# A nanobody against a mixed polar and nonpolar surface

A binder that covers exposed hydrophobic side chains must also accommodate the charges around them, which are costly to strip of water. The site on this DUF2845 domain-containing protein from Xanthomonadales posed that problem: its strands and loops set a tryptophan and several aliphatic residues among acidic and basic ones.

Target sequence: MKAVWLLAGLLSCLDATAQSARFGSRMISIGDDADRVRDVAGSPEKTEAIDPDNPALSVWTYRRKGRVIDLWIAGGKVVRVDDRKAEASDS

Starting nanobody (VHH) sequence: QLQLVESGGGLVQAGGSMRLSCAASGSSSFNIAGWHRQAPGKQRELVAAILFGSLVYDDSVKGRFTISRDNTKNTVYLQMNSLKVEDTAVYYCARVRKTNGRLETYWGQGTQVTVSS

The predicted pose of the binder on its target:
Amino acid sequence: MKAVWLLAGLLSCLDATAQSARFGSRMISIGDDADRVRDVAGSPEKTEAIDPDNPALSVWTYRRKGRVIDLWIAGGKVVRVDDRKAEASDS
Amino acid sequence: QLQLVESGGGLVQAGGSMRLSCAASGSSSFNIAGWHRQAPGKQRELVAAILFGSLVYDDSVKGRFTISRDNTKNTVYLQMNSLKVEDTAVYYCARVRKTNGRLETYWGQGTQVTVSS
Repeated sequence: MKAVWLLAGLLSCLDATAQSARFGSRMISIGDDADRVRDVAGSPEKTEAIDPDNPALSVWTYRRKGRVIDLWIAGGKVVRVDDRKAEASDS
Repeated sequence: QLQLVESGGGLVQAGGSMRLSCAASGSSSFNIAGWHRQAPGKQRELVAAILFGSLVYDDSVKGRFTISRDNTKNTVYLQMNSLKVEDTAVYYCARVRKTNGRLETYWGQGTQVTVSS
């Protein structure tokens, strides 16, 4: 990655994998329980599961102020956080 | 387009071992690969998955099953040891691609695993 993003996040150059994502004054991090995600972030705008009949693996998508946040949920825990601009930079 | 070919299933005695393979045709890479199974009269359930370098196992198979991959062959494996009759099911390979927040899930045809006592 050529650009360094720090406090402002304006320098994100590609799809970013993050350790956490901000939801208002609170944060969701890798390792958090799905219950905490619902408490902190509320209902996702979109939920997709690999197997909709048994959603042990799913992605919860949130849209916040020009950002798209995908939380990958496996075994009831967050295993990956993707936080990117809402623009289509990865299609 | 994308084809997933499972192989390696069959009949095995309890306590035995078996390795399943799932080869993907084409040149696509996937962030998620996994194995699911469906026993008669039950819903399909997750067995094991690779998620962005992390490994996830259902509690019923932890310590007995190992998922792995060989990216040069575009193949994902499930090594099954200490098999139990309860492991009898059709095993499905799944590959998942994510584009613009949408999941595309590709399933194999299934391979029967039968564990006899």

All structures and binding effects described here were computed, and none was measured. Numbering runs sequentially along each chain and follows no antibody scheme. Each variant was made from the working design, the best one up to that point, and compared with it. All swaps were in the binder.

## CDR3 along the target strand

The paired swaps p.Gly101Val and p.Arg102Gln, in short, gave far better predicted binding. Binder Gly101 had only grazed target Lys46, Glu48 and Arg84, whereas Val101 made a backbone hydrogen bond to Lys46. Gln102, like the arginine before it, stayed at the fringe of the interface. Binder Asn100 gained hydrogen bonds to target Arg84 and Ser89, and binder Lys98 settled against target Val59.

Replacing a flexible glycine may have steadied the loop, although neither swap could be credited alone. Both entered the working design.

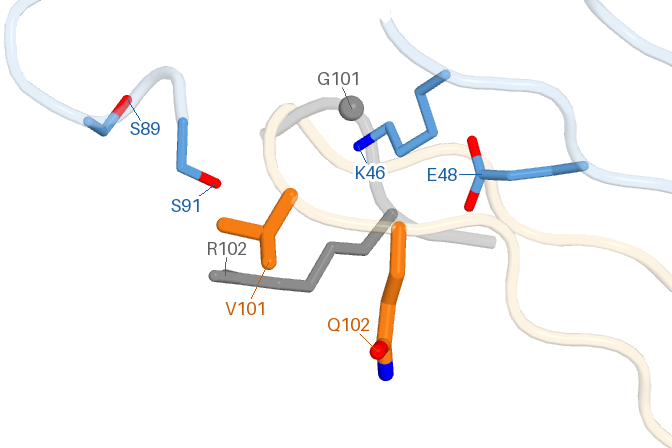
The p.Gly101Val and p.Arg102Gln swaps, with the old binder laid onto the new pose, old side chains in gray, new ones in orange, and target Lys46, Glu48, Ser89 and Ser91 in blue. Only one of the repeated predictions is pictured each time, with dashes for its possible hydrogen bonds; the discussion ignores those that don't recur across predictions.

Set against the working design, p.Leu103Arg was predicted to bind far worse. Binder Leu103 had made a backbone hydrogen bond to target Glu48 and nestled against Glu48, Ala49, Val59 and Trp72. The arginine variant could not be placed reliably, plausibly because a long, charged side chain fitted poorly on this largely nonpolar patch. Leucine stayed.

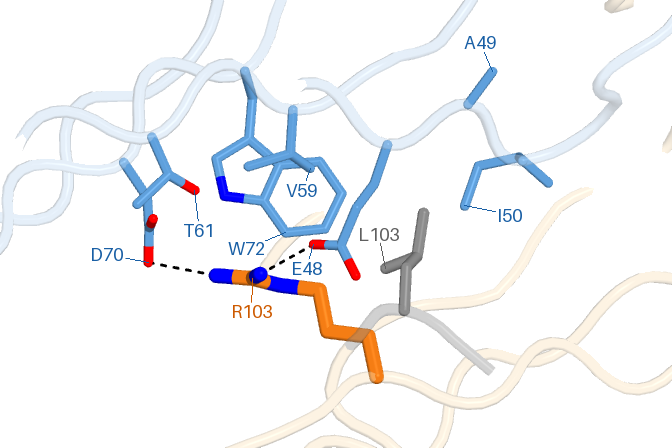
The p.Leu103Arg swap among target Glu48, Ala49, Ile50, Val59 and Trp72.

## The edge of CDR2

Predicted affinity for the p.Gly53Ser variant went down. Binder Gly53 had brushed target Arg80, while serine found no lasting partner. Binder Lys98 gained packing against target Asp70, but binder Leu51 left target Trp72, and binder Arg44 lost its salt bridge to target Asp51 and its backbone hydrogen bond to Asn54. Glycine, which was kept, may have allowed a loop shape less accessible to serine.

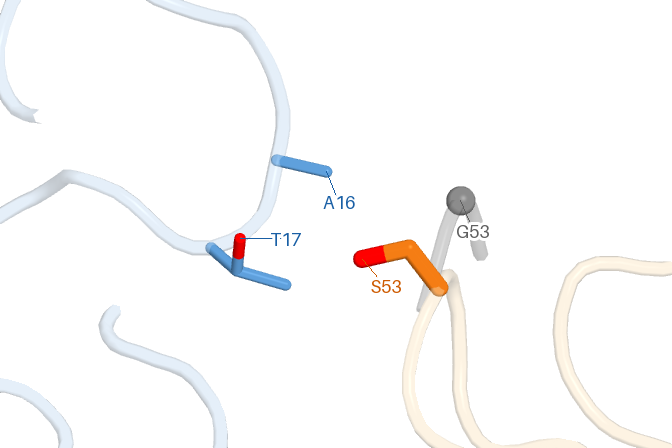
The p.Gly53Ser swap with target Ala16 and Thr17.

## CDR3 around target Ile50 and Lys46

The binder with p.Thr105Leu was predicted to underperform the working design by a wide margin. Binder Thr105 had rested on target Ile50 and hydrogen-bonded to its backbone. Leucine yielded no dependable model of the complex and was dropped. Its longer side chain may have needed more room than the site offered.

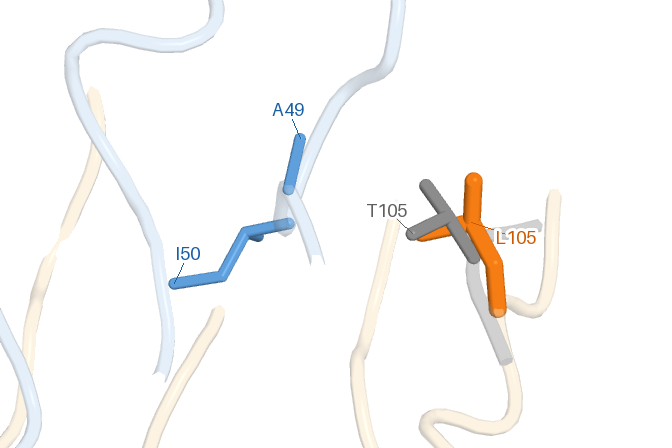
The p.Thr105Leu swap beside target Ala49 and Ile50.

The computed affinity conferred by p.Val96Trp trailed that of the working design. Tryptophan kept valine's contact with target Ile50 and added a hydrogen bond to its backbone, while binder Lys98 gained packing against target Asp70. However, binder Thr105 lost its own bond to that backbone, and binder Leu103 and Trp107 lost contact with target Ala49 and Asp51, respectively. The bulky indole probably displaced its neighbours, and valine remained.

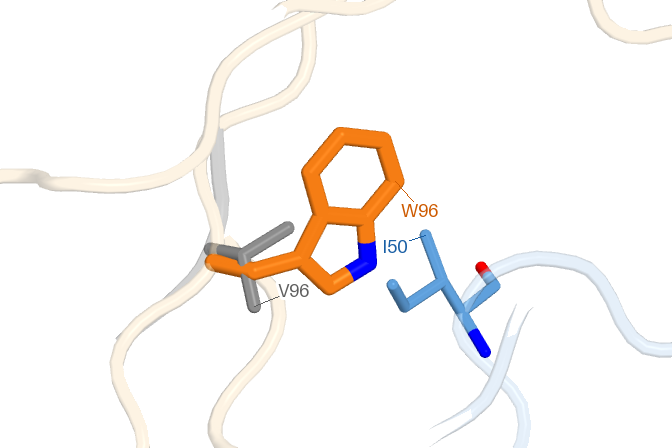
The p.Val96Trp swap next to target Ile50.

With p.Val101Arg and p.Gln102Asp together, predicted affinity was roughly retained. Binder Arg101 preserved the backbone hydrogen bond to target Lys46, an interaction that requires no particular side chain. Binder Asp102 replaced glutamine's glancing contacts with a salt bridge to Lys46, but also lay near the negative target Glu48. Attraction and repulsion may have cancelled. Neither swap was adopted.

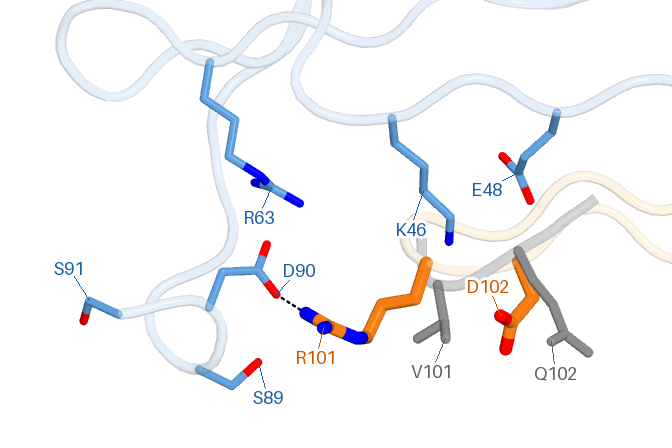
The p.Val101Arg and p.Gln102Asp swaps with target Lys46, Glu48, Arg63 and Ser89.

## The nonpolar face of the strands

For p.Val56Ile, the prediction was weaker binding. Binder Val56 had skimmed target Ala74 and Val79, whereas isoleucine leaned on target Leu57, and binder Leu51 gained contacts with target Ile50 and Val79. Meanwhile, binder Arg44 lost its links to target Asp51 and Asn54, and binder Leu103 left target Ala49. The extra packing seemed to come at the price of a shifted binder, and the swap was set aside.

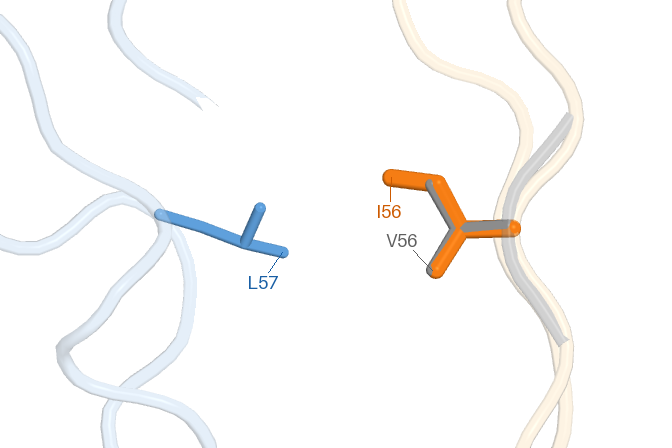
The p.Val56Ile swap near target Leu57, with the old binder laid onto the new pose.

Compared with the working design, p.Leu103Trp came out far worse in modelled binding. Leucine's fit against target Glu48, Ala49, Val59 and Trp72 gave way to an uncertain placement of the binder. Hydrophobicity alone was apparently insufficient here, perhaps because the rigid indole was too large. Leucine was retained.

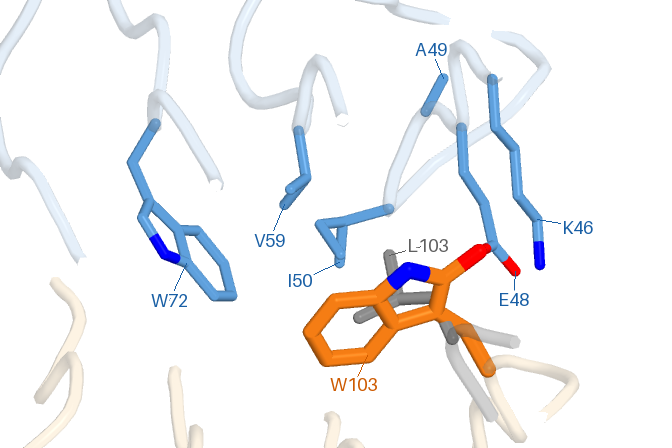
The p.Leu103Trp swap among target Glu48, Ala49, Ile50, Val59 and Trp72.

## Contacts at target Ile50 and Trp72

Predicted affinity rose for the p.Thr105Val variant. Valine has nearly the shape of threonine, with a methyl group in place of the hydroxyl. It kept the packing against target Ile50 and gave up the hydrogen bond to that residue's backbone. The bond may not have repaid the cost of removing water from the hydroxyl. Val105 joined the working design.

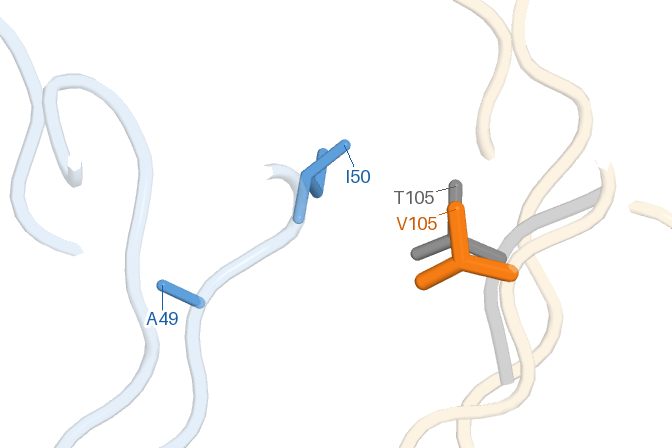
The p.Thr105Val swap beside target Ala49 and Ile50.

The binder carrying p.Val105Trp was expected to fall far short of the working design. Valine had sat against target Ile50, but no trustworthy pose emerged with tryptophan, which was discarded. As with leucine at this position, excess bulk was the likely cause.

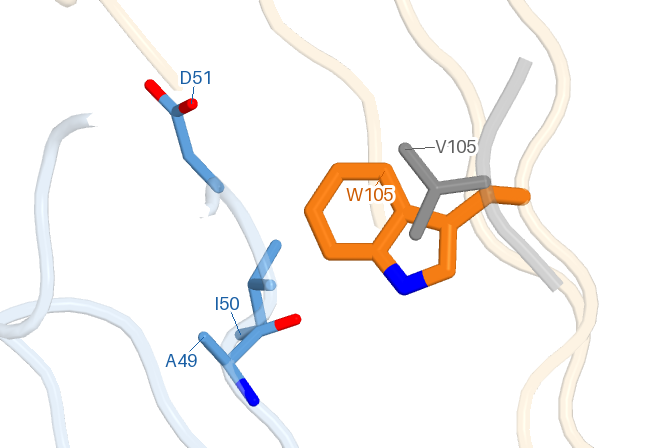
The p.Val105Trp swap with target Ala49, Ile50 and Asp51.

The modelled affinity with p.Leu51Gln lagged behind that of the working design. Binder Leu51 had lain against target Trp72, while glutamine made only marginal contact with target Leu57, Ala74 and Val79. Binder Val96 reached Trp72, but binder Leu46, Val56 and Leu103 lost their respective contacts with target Ala56, Ala74 and Ala49. A polar amide presumably suited this greasy surface poorly, and leucine stayed.

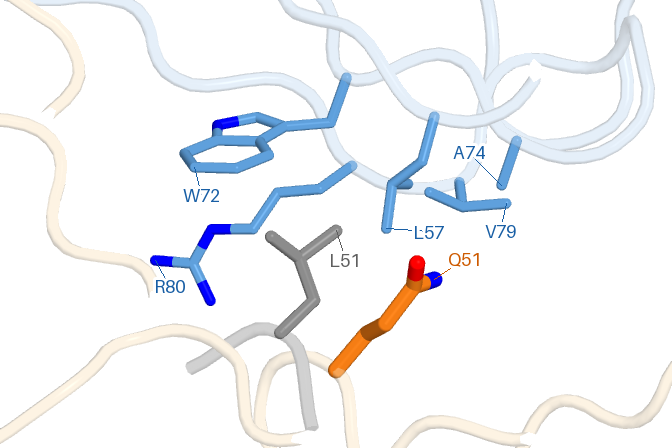
The p.Leu51Gln swap among target Leu57, Trp72, Ala74, Val79 and Arg80.

After p.Val105Pro, predicted affinity stood about where it had been. Proline touched target Ile50 more lightly than valine had. Binder Leu46 and Leu51 gained contact with target Leu57, and Leu51 made a backbone hydrogen bond to target Arg80. Losses included the salt bridge from binder Lys98 to target Glu48 and the packing of binder Leu103 on target Trp72. These changes may have balanced, and valine was kept.

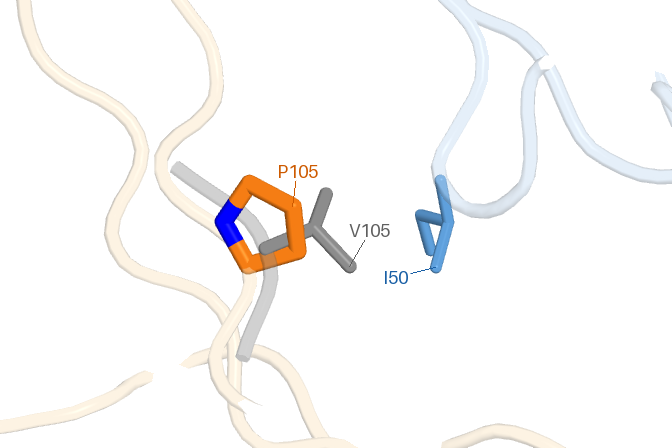
The p.Val105Pro swap next to target Ile50.

The verdict on p.Val105Phe was much weaker predicted binding. The ring kept valine's contact with target Ile50 and extended to Pro52. Binder His36 and Arg44 met target Asp53, with Arg44 forming a salt bridge there and abandoning target Asp51 and Asn54. Binder Leu46 also left target Ala56. Making room for the ring appeared to push the framework out of register, and the swap was rejected.

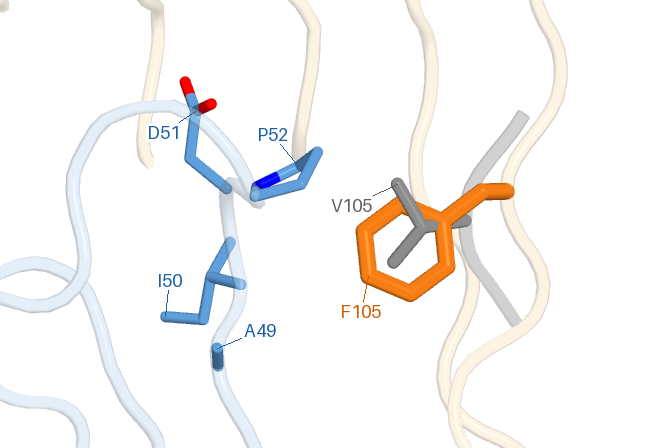
The p.Val105Phe swap with target Ala49, Ile50, Asp51 and Pro52.

## The loops facing target Arg80 and Lys46

Against the working design, p.Phe52Leu was computed to be roughly equivalent. Binder Phe52 had contacted target Trp72 and Arg80, and leucine kept only Arg80. Binder Lys98 traded packing on target Trp72 for Asp70, while binder Ser54 hydrogen-bonded to the backbone of target Val79 and binder Val56 packed against that residue. The aromatic ring seemed dispensable, though it remained in the working design.

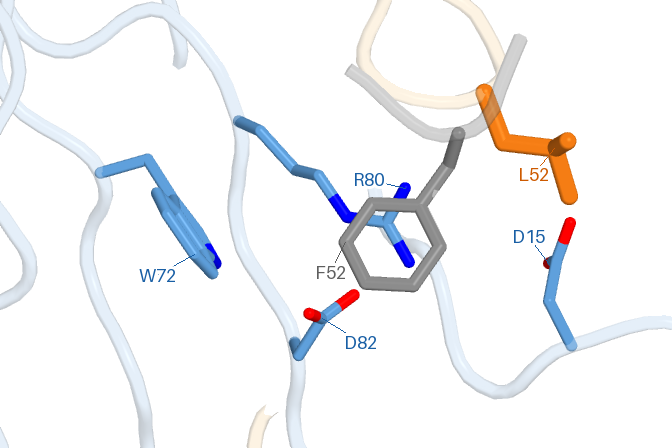
The p.Phe52Leu swap near target Trp72, Arg80 and Asp82.

Predicted affinity for the p.Val101Ile variant stayed about the same. The backbone hydrogen bond to target Lys46 persisted, although binder Val56 lost contact with target Ala74. As with arginine, the result suggested that this position worked mainly through its backbone. Valine was left in place.

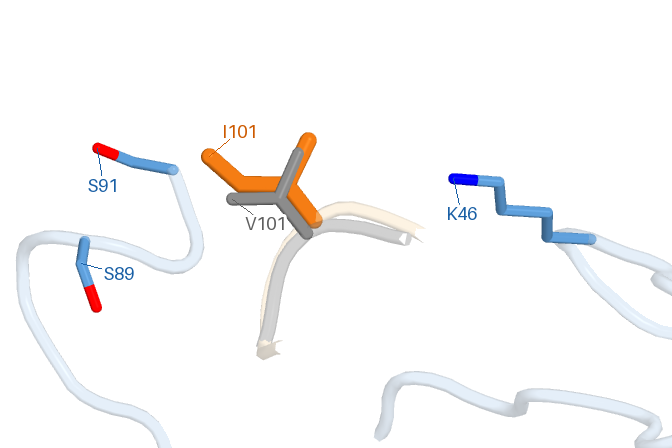
The p.Val101Ile swap with target Lys46, Ser89 and Ser91.

The binder with p.Ser54Thr was predicted to outbind the working design. Serine had held no consistent contact, whereas threonine both hydrogen-bonded to target Arg80 and packed against it. Binder Leu51 gained a backbone hydrogen bond to Arg80 and, with binder Leu46, met target Leu57. Binder Leu46 and Val56 let go of target Ala56 and Ala74, and binder Lys98 lost its salt bridge to target Glu48.

Threonine's added methyl group may have oriented the hydroxyl while giving the arginine a surface to lie on. The swap was carried forward.

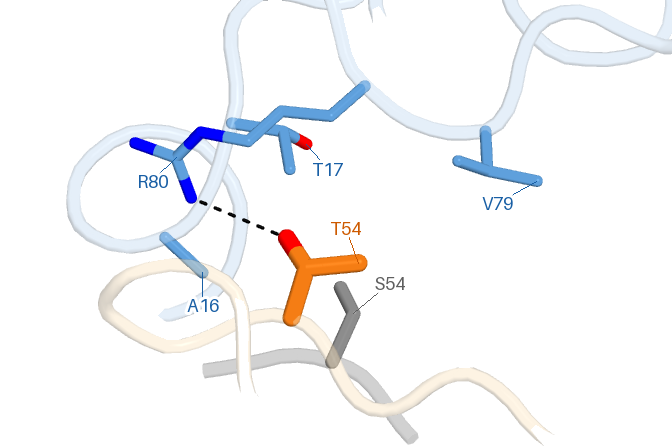
The p.Ser54Thr swap with target Ala16, Thr17, Val79 and Arg80.

## CDR3 beside target Glu48

The affinity predicted for p.Leu103Lys fell far below that of the working design. Leucine had covered target Glu48, Ala49, Ile50 and Val59, and the lysine variant had no reliable binding mode. Even with Glu48 nearby, placing a charge on this patch was probably too costly. Leucine again stayed.

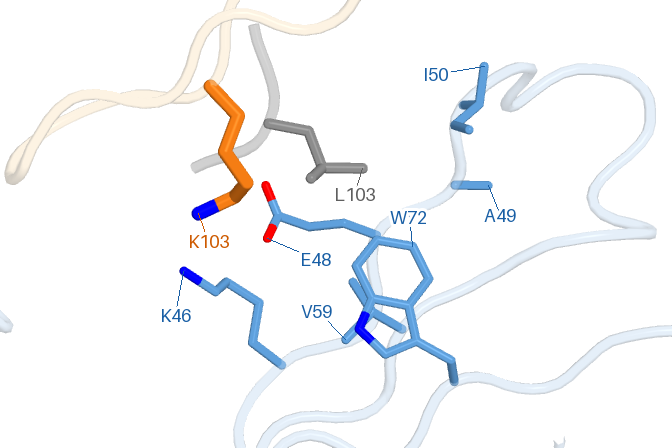
The p.Leu103Lys variant laid onto the earlier design's pose, with target Glu48, Ala49, Ile50, Val59 and Trp72.

With p.Gln102Gly, computed affinity was essentially unchanged. Glutamine and glycine both only skirted target Lys46 and Glu48, suggesting that the side chain contributed little. Glutamine was retained.

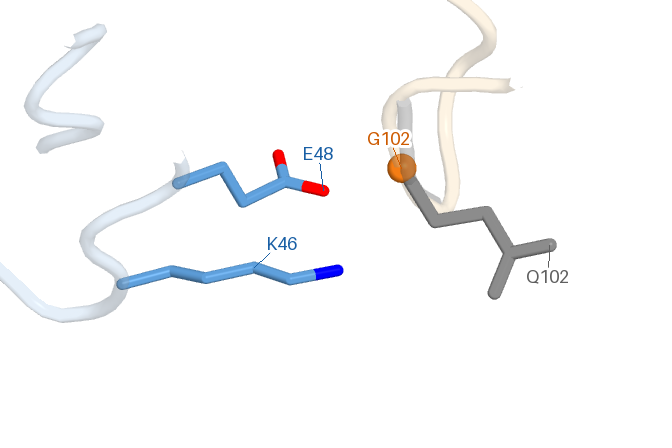
The p.Gln102Gly swap beside target Lys46 and Glu48.

## The interface as a whole

The best design combined p.Ser54Thr, p.Gly101Val, p.Arg102Gln and p.Thr105Val. It was predicted to bind far better than the start, and its interface was modelled with confidence.

Final sequence: QLQLVESGGGLVQAGGSMRLSCAASGSSSFNIAGWHRQAPGKQRELVAAILFGTLVYDDSVKGRFTISRDNTKNTVYLQMNSLKVEDTAVYYCARVRKTNVQLEVYWGQGTQVTVSS

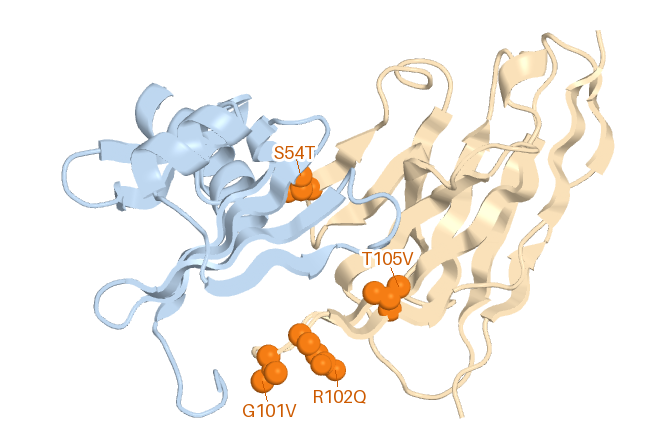
The whole final complex, with the target in pale blue, the binder in pale orange and the side chains that differ from the start as orange spheres.

The predictions favored closely fitted aliphatic side chains in the binder's CDR3. Leu103 covered the patch around target Ile50 and Val59, where arginine, lysine and tryptophan all fared badly. Beside Ile50, valine was preferred to tryptophan at binder position 96, and position 105 called for something compact and nonpolar: valine or proline served, while leucine and aromatic rings did not. In CDR2, the preferences were leucine at 51 against target Trp72, glycine at 53, threonine at 54 against target Arg80, and valine over isoleucine at 56.

Polar contacts surrounded this core. The binder's backbone at 101 and 103 bonded to target Lys46 and Glu48, binder Lys98 paired with target Asp70, and binder Asn100 bonded to target Arg84, Glu87 and Ser89. Binder position 101 accepted valine, isoleucine or arginine in the variants tried, 102 was permissive, and 52 tolerated leucine. The models argued against extra bulk or charge in the core, and against disturbing the salt bridge from binder Arg44 to target Asp51, since every variant that lost it was predicted to bind less well.